A nanobody against a Bacillota anti-sigma factor antagonist

The target is an anti-sigma factor antagonist from Bacillota, or possibly one domain of it. The site is largely helical, mixing hydrophobic side chains with lysines and small polar residues. The binder is a 124-residue nanobody, numbered sequentially along its chain rather than by an antibody scheme. Every structure and outcome here is computed, not measured.

Target sequence: MSFQIEKFIEDKKVRIVPVGDLDIVNSKGFKDEVLKLMDENQEILIDGEKLDYMDSTGLGVLISLYKKAKSTNSKLRLTKLKPNIYKLLDITGLNNVFEII

Starting nanobody: QVQLVESGGGLVQTGDSLRLSCAASGRTSSLETMGWFRQAPGKERELVAAINLNDGRTYYADFAKGRFTISRDNAKNMLYLRMSSLKPEDTAVYYCAALDLNYYDDGDGDFDYWGQGTQVTVSS

Folding the sequences together gives this model.
Amino acid sequence: MSFQIEKFIEDKKVRIVPVGDLDIVNSKGFKDEVLKLMDENQEILIDGEKLDYMDSTGLGVLISLYKKAKSTNSKLRLTKLKPNIYKLLDITGLNNVFEII
Amino acid sequence: QVQLVESGGGLVQTGDSLRLSCAASGRTSSLETMGWFRQAPGKERELVAAINLNDGRTYYADFAKGRFTISRDNAKNMLYLRMSSLKPEDTAVYYCAALDLNYYDDGDGDFDYWGQGTQVTVSS
Repeated sequence: MSFQIEKFIEDKKVRIVPVGDLDIVNSKGFKDEVLKLMDENQEILIDGEKLDYMDSTGLGVLISLYKKAKSTNSKLRLTKLKPNIYKLLDITGLNNVFEII
Repeated sequence: QVQLVESGGGLVQTGDSLRLSCAASGRTSSLETMGWFRQAPGKERELVAAINLNDGRTYYADFAKGRFTISRDNAKNMLYLRMSSLKPEDTAVYYCAALDLNYYDDGDGDFDYWGQGTQVTVSS
């Protein structure tokens, strides 16, 4: 399997680690899982350390998660983004909106 | 609401240049980013280039670097894509898209506004 989602739950905080490439094959599944976790938890941290690649469908997922978090007042943070992924966020303005730690 | 209308597509030869245009109208002041996407038959839609409307920084997909240039004319609310050294694999429908980070819906969170698309066909 080239894509996996690792989850680490601590109280009402969840750290989610996408592993591999975020593309059209797995983007919907990843989005749905994070949305479910956002309904059940107060704080979500997406850890990009093992996220090697993201295409335009992956960008759409991040946009969807941002808009959902904004509408539900959920705390969504990103960390350890690789340069190619950070650049996409920077251009779209998402790096100014997400809390990146 | 924002409306996007593409133009400039057509049939060209390998090695030619072509400039696509996108006219934006409506409530454009809230847009964060505009970009060009393309979709060839049987393939996934893919980002070609994007430009941040606040600071002018640009992004290019690897296949577009060195050959394509995204630009805009703020006074005319126009977005452009200049494509040079065109190849048959650049054949696709090209879409203009815009992102409004303050616009909420319960949808997918993709770019919020899309044009109808303009066909680019590059013959060998």

Each trial changes binder residues in the incumbent, the best design so far. Residues of the other chain are marked as the target's.

Trial 1 makes R57H in CDR2, and D108P and G109Q in CDR3. R57 forms a salt bridge with target D90, D108 pairs with target K31 and hydrogen-bonds to target S64 through its backbone, and G109 grazes target G60, I63 and S64. With these changes, predicted binding deteriorates sharply versus the incumbent. No reliable pose emerges. Giving up the charge pairs may be costly, and proline could also distort the loop.

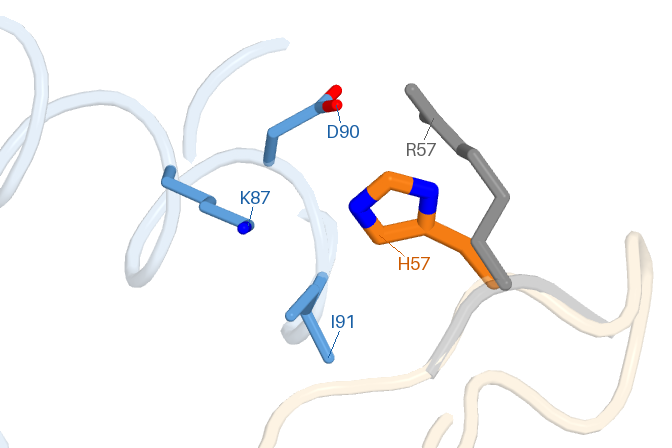
R57H overlaid on the earlier pose near target K87, D90 and I91, with the old side chain gray, the new one orange and target residues blue. Only one of the repeated predictions is pictured each time, with dashes for its possible hydrogen bonds; the discussion ignores those that don't recur across predictions.

Trial 2 tries A50P and Y59N in CDR2, with G109I. A50 brushes target I91, Y59 rests on target L88 and I91, and G109 lies near target G60. Adding these should make predicted binding much weaker. The variant's placement is uncertain. Asparagine probably cannot cover a hydrophobic patch as the tyrosine ring does.

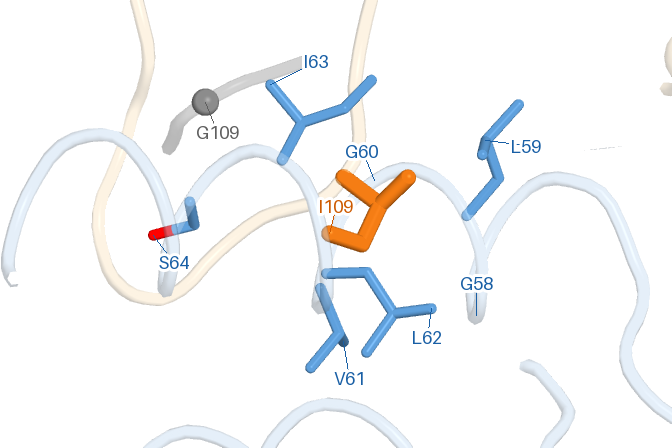
G109I overlaid on the earlier pose beside target G60, I63 and S64.

Trial 3 combines D55G in CDR2 with Y103A, Y104P and D105N in CDR3. Binder D55 and D105 have no steady partner, the Y103 backbone hydrogen-bonds to target K67, and Y104 leans on target S71. Seemingly, this variant's predicted affinity is far higher than the incumbent's, and all four changes carry forward.

N105 now hydrogen-bonds to target S64, including its backbone, and lies against target K67. A103 keeps the backbone bond, so that bond needs no ring, while P104 only skims target K67. Elsewhere, binder T33 and N52 settle onto target I91, and binder L101 trades target L94 for G93. An idle aspartate becoming a hydrogen-bonding amide plausibly helps, as might a proline-stiffened loop, but no change is tested alone.

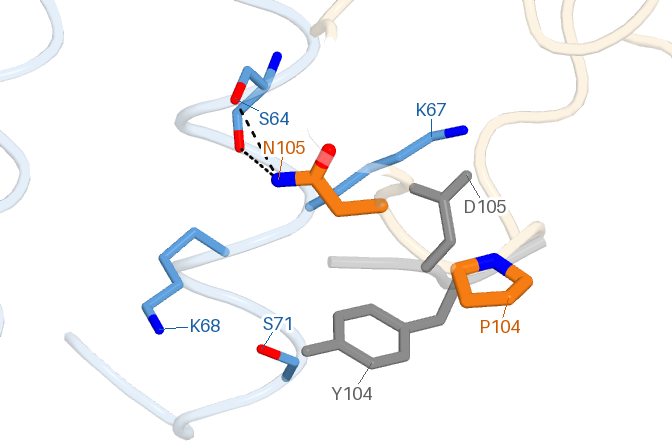
D105N and Y104P with target S64, K67, K68 and S71.

Trial 4 makes R57S, Y59V and, in CDR3, D110L. R57 holds target D90 by charge and a hydrogen bond, Y59 covers target K87, L88 and I91, and D110 lightly touches target G60 and I63. Against the incumbent, computed binding falls steeply. No dependable complex forms, perhaps because both CDR2 contacts are shortened at once.

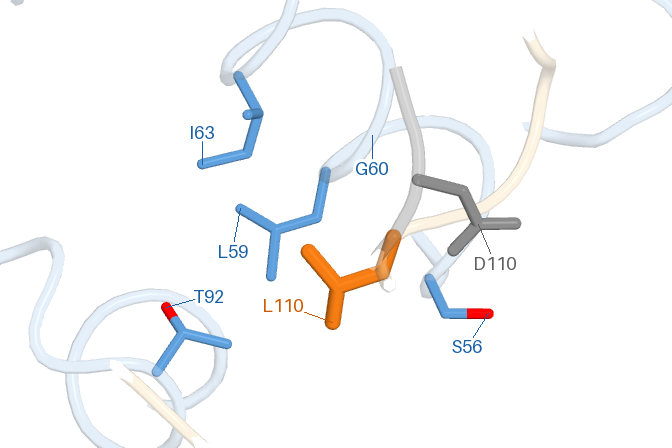
D110L near target S56, L59, G60 and I63.

Trial 5 brings together I51V, R57H, A103W and D112I. I51 in CDR2 grazes target I91 and R57 pairs with target D90. In CDR3, the A103 backbone and the D112 carboxylate both engage target K67. These changes are expected to make binding much weaker. The pose is unresolved. Isoleucine cannot balance the lysine's charge, which is one possible cause.

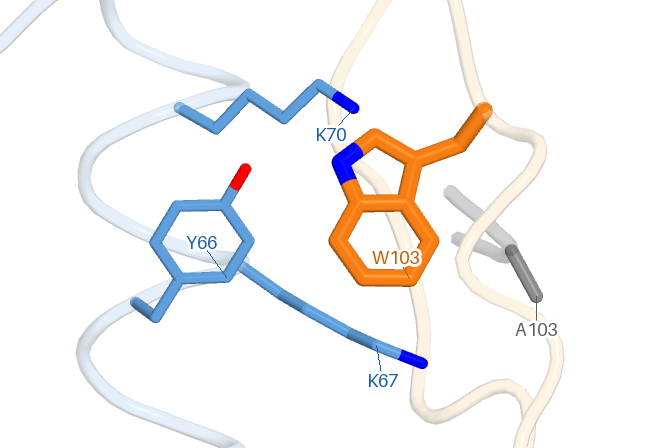
A103W overlaid on the earlier pose near target Y66, K67 and K70.

Trial 6 tests R57K, L99F, L101R and D108E. R57 pairs with target D90. In CDR3, L99 sits on target I63 and T92, L101 on target G93 and V97, and D108 now only just reaches target K31. The variant's modelled affinity appears far lower than the incumbent's.

K57 keeps the salt bridge, F99 spreads onto target K67 and L94, and binder L47 meets target S56. However, R101 retains only target V97, E108 finds no steady partner, and binder A103 loses its backbone bond to target K67. The larger ring may crowd that lysine, and arginine may suit a greasy surface less well than leucine.

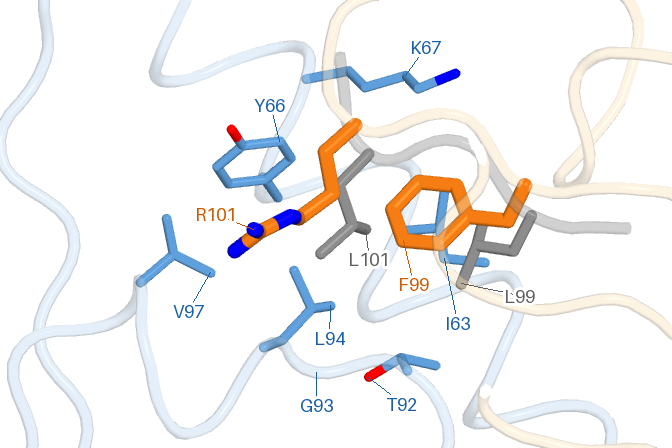
L101R and L99F among target I63, K67, T92, G93, L94 and V97.

Trial 7 makes R57N, N105R and D110E. R57 has its salt bridge to target D90, N105 hydrogen-bonds to target S64, and D110 skims target G60 and I63. Predicted binding improves over the incumbent, and all three changes carry forward.

N57 still hydrogen-bonds to target D90, so the salt bridge is dispensable in this combination. R105 keeps a bond to target S64, adds one to the backbone of target G60, and lies across target I63, S64 and K67. E110 reaches target S56. The longer side chains likely cover more of the helix, enough to outweigh placing arginine near the positive target K67, though the credit cannot be divided.

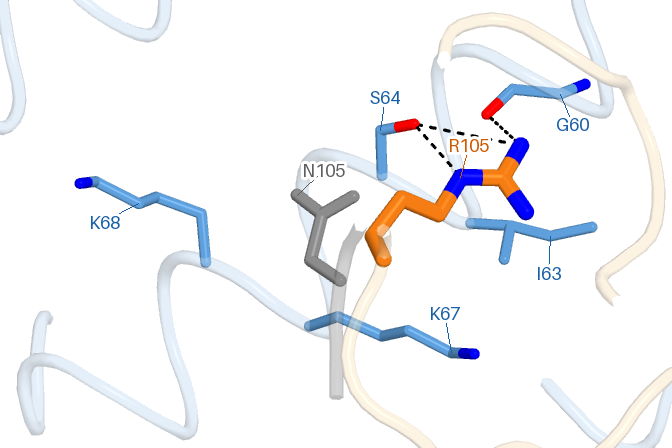
N105R with target G60, I63, S64, K67 and K68.

Trial 8 tries N52L, L99V, N102S and D112N. N52 in CDR2 hydrogen-bonds to the backbone of target I91. In CDR3, L99 rests on target I63 and T92, N102 bonds to target K70, and D112 pairs with target K67. Adding this set should leave predicted binding much weaker. No trustworthy pose results. Leucine cannot replace the amide's hydrogen bond, and neutralizing D112 may leave R105 and the target lysine without a nearby countercharge.

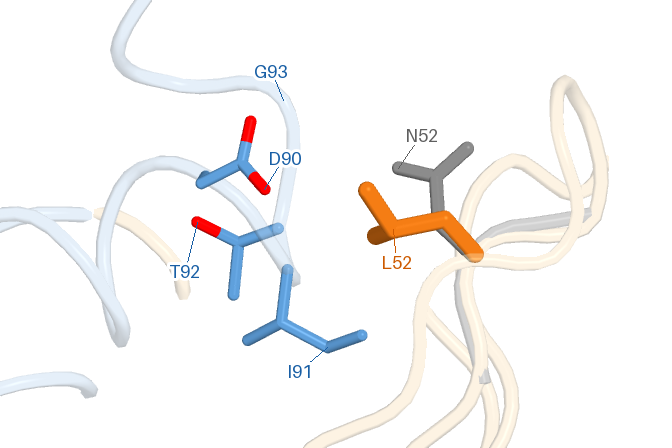
N52L overlaid on the earlier pose near target D90, I91, T92 and G93.

Trial 9 combines E32D in CDR1 with A103F and E110F. E32 lies on target G93, the A103 backbone bonds to target K67, and E110 touches target S56. Seemingly, computed affinity is far below the incumbent's.

F110 covers target S56, G60 and I63, but D32 only grazes target T92 and F103 loses the backbone bond. Binder R105 lets go of the target G60 backbone, binder F111 leaves target I63, and binder Y59 leaves target K87. The ring at 110 seems to gain its contacts by displacing its neighbors.

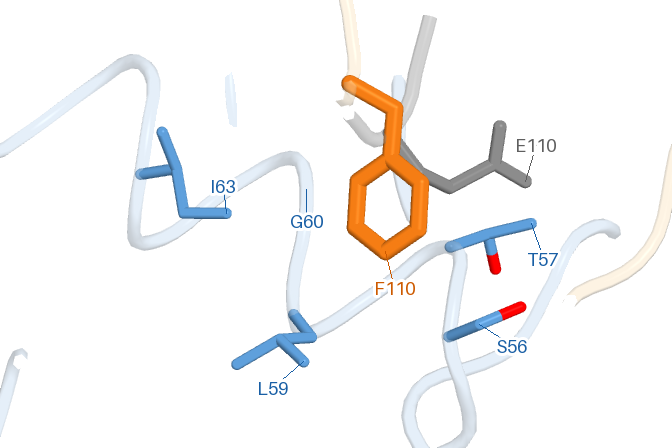
E110F against target S56, G60 and I63.

Trial 10 makes E32Q, I51V, N52F and D108E. E32 touches target G93, I51 brushes target I91, N52 bonds to that residue's backbone, and D108 is again paired with target K31. Modelled binding deteriorates greatly versus the incumbent. The complex is not reliably placed. As in trial 8, a hydrophobic side chain at 52 removes a hydrogen bond, which may contribute.

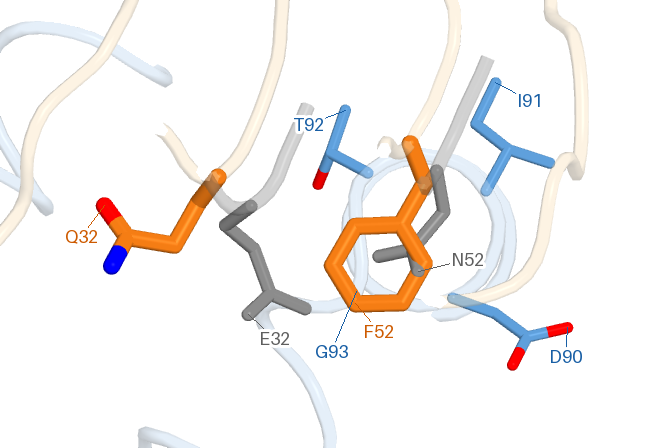
N52F and E32Q near target D90, I91, T92 and G93.

Trial 11 tests A50V, L99F, P104N and E110R. A50 now sits against target I91, L99 against target I63 and T92, and E110 against target S56, while P104 skims target K67. The changes are expected to weaken binding greatly. With no settled pose the cause is unclear, though larger residues at 50 and 99 may overfill close contacts.

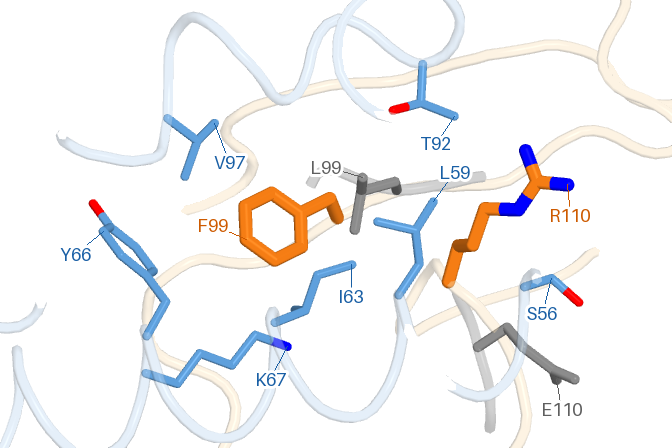
L99F and E110R near target S56, I63, K67 and T92.

Trial 12 makes T58W in CDR2, with N102P and P104Q. T58 and P104 lightly touch target I91 and K67, respectively, and N102 hydrogen-bonds to target K70. Compared with the incumbent's, predicted affinity looks far lower. The pose is uncertain. Moving the proline from 104 to 102 removes the amide that meets the lysine and may reshape CDR3.

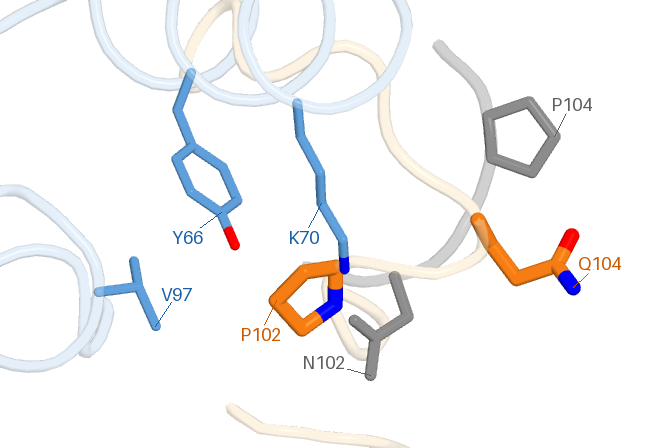
N102P and P104Q overlaid on the earlier pose near target Y66, K70 and V97.

Trial 13 combines E32D, T33V, L99F and D112G. In CDR1, E32 touches target G93, and T33 rests on target I91 and hydrogen-bonds to its backbone. L99 contacts target I63 and T92, and D112 pairs with target K67. Computed binding drops far below the incumbent's. No credible pose appears. Valine mimics threonine's shape without its hydroxyl and glycine has no charge, so lost polar anchors are a likely factor.

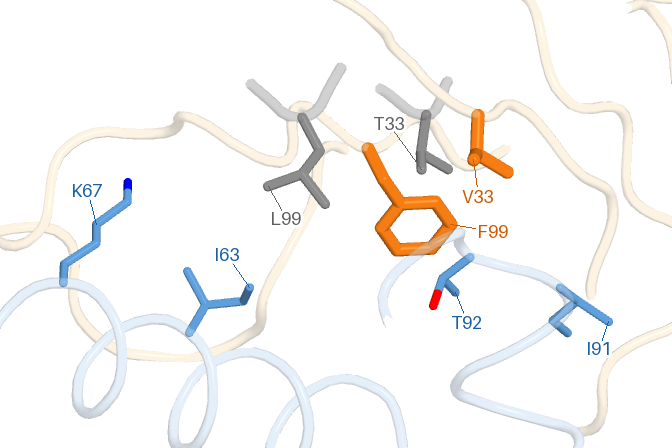
L99F and T33V near target I63, K67, I91 and T92.

Trial 14 tries T33E, T58N, D100P and L101I. T33 bonds to the backbone of target I91, and T58 grazes the same residue. In CDR3, the D100 backbone bonds to target K67 and L101 lies on target G93. Adding these should make modelled binding much weaker. The binder finds no clear placement. A charged glutamate probably fits poorly against isoleucine, and proline may bend the backbone away from the lysine.

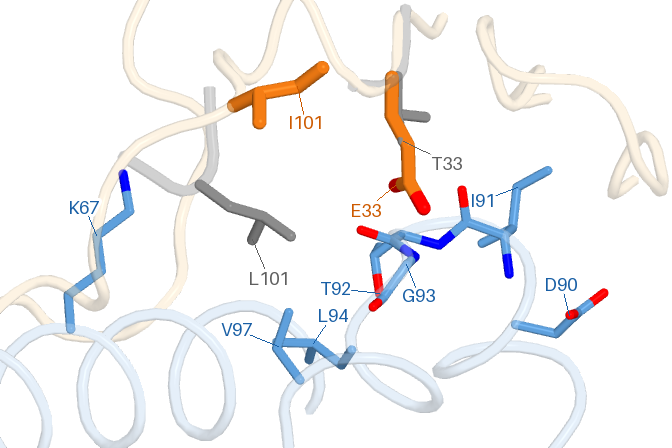
L101I and T33E overlaid on the earlier pose near target I91, T92, G93 and L94.

Trial 15 makes L101Y, A103Q, F111G and D112E, all in CDR3. L101 touches target G93, F111 covers target I63, and A103 and D112 engage target K67. Seemingly, the variant's predicted affinity is far lower than the incumbent's. No firm pose is available to explain it, but glycine at 111 would strip hydrophobic cover from the target isoleucine.

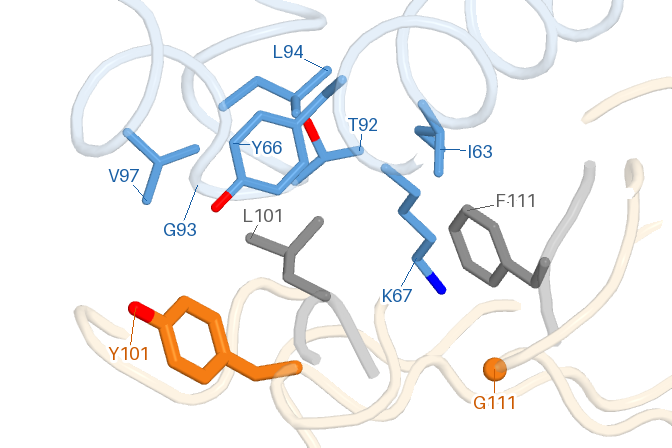
L101Y and F111G overlaid on the earlier pose near target I63, Y66, K67 and G93.

Trial 16 tests T33V, D108I and E110L. T33 bonds to the backbone of target I91, D108 pairs with target K31, and E110 touches target S56. Predicted binding deteriorates versus the incumbent.

The pose shifts. V33 meets target L94, I108 meets target I24, K28 and T57, and L110 meets target L59 and G60. Binder N52 moves its backbone-directed bond from target I91 to T92 and touches target G93, binder E32 slides to target V97, and framework E44 leaves target I24. The new hydrophobic contacts apparently do not repay the polar ones that held the binder in register.

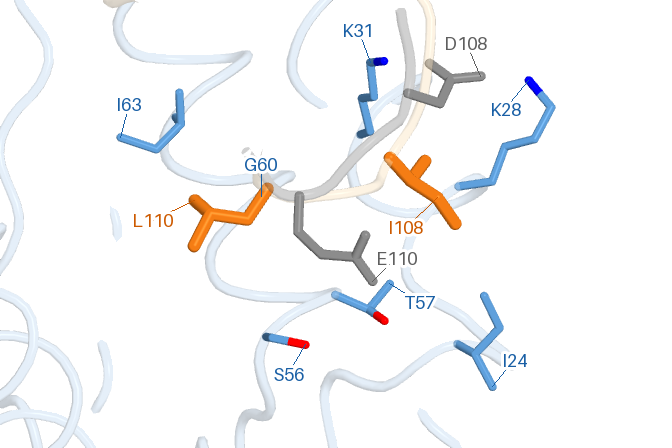
E110L and D108I with target I24, K28, K31, T57 and G60.

Trial 17 combines E32Q, A50P and Y59S. E32 lies on target G93, A50 on target I91, and Y59 across target K87, L88 and I91. These changes are expected to make binding much weaker. The pose is again unreliable. As in trial 2, losing the ring and placing proline in a strand are both plausible causes.

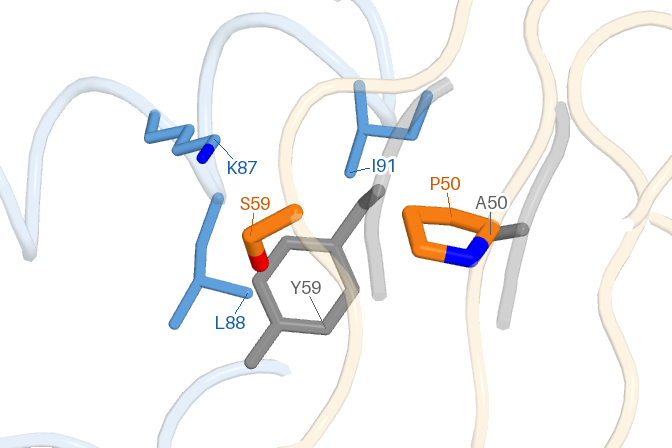
Y59S and A50P overlaid on the earlier pose near target K87, L88 and I91.

Trial 18 makes T58F, L99P and F111L. T58 grazes target I91, while L99 and F111 share target I63, with L99 also on target T92. Computed affinity appears far lower than the incumbent's. No convincing complex forms. Shrinking both side chains may uncover the target isoleucine, and proline may disturb the base of CDR3.

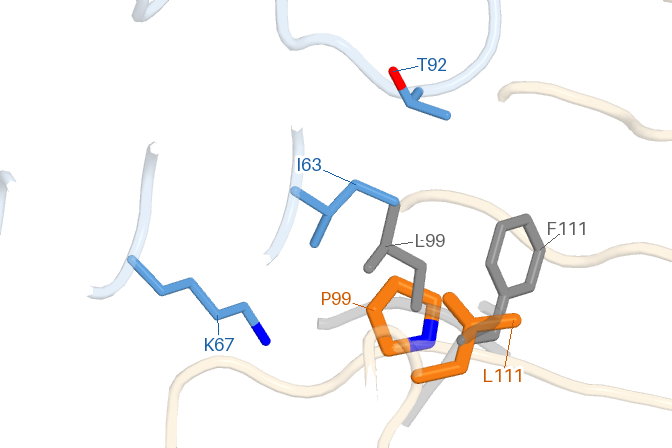
L99P and F111L overlaid on the earlier pose near target I63, K67 and T92.

The best design overall comes from trial 7 and carries D55G, R57N, Y103A, Y104P, D105R and D110E relative to the start. It is predicted to bind far better than the starting nanobody, with moderate confidence in its interface.

Final nanobody: QVQLVESGGGLVQTGDSLRLSCAASGRTSSLETMGWFRQAPGKERELVAAINLNGGNTYYADFAKGRFTISRDNAKNMLYLRMSSLKPEDTAVYYCAALDLNAPRDGDGEFDYWGQGTQVTVSS

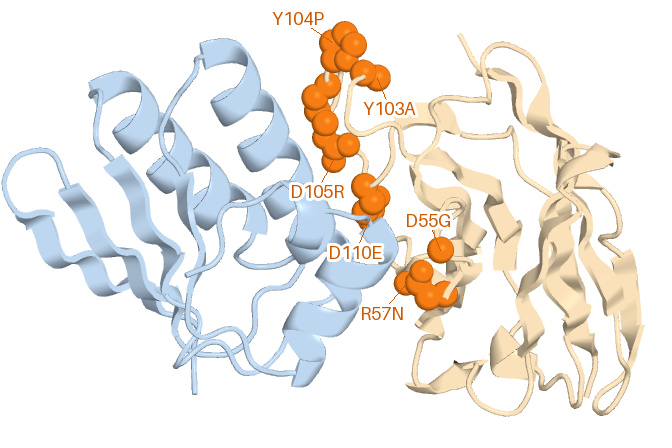
The final complex, with the target pale blue, the binder pale orange and side chains that differ from the start as orange spheres.

The predictions favor a binder that covers two hydrophobic spots and holds them in register with polar contacts, although grouped changes make each positional preference an inference. Around target I91, they favor a small A50, an aromatic Y59, and hydrogen bonds to the target backbone from T33 and N52. A neutral N57 suffices for target D90. Over target I63, they favor leucine at 99 and phenylalanine at 111, with a long, hydrogen-bonding R105 reaching target G60 and S64, and E110 beside target S56. Target lysines are met by acids and polar groups: K31 by binder D108, K70 by N102, and K67 by D112 and the backbone at 100 and 103.

The predictions disfavor sets of changes that shrink Y59 or F111, resize L99, replace D112, or trade the hydrogen bonds at 33 and 52 for hydrophobic bulk. Proline is accepted at 104, but appears only in poorer variants at 50, 99, 100, 102 and 108. Above all, they argue against adding nonpolar contact at the expense of the existing polar anchors.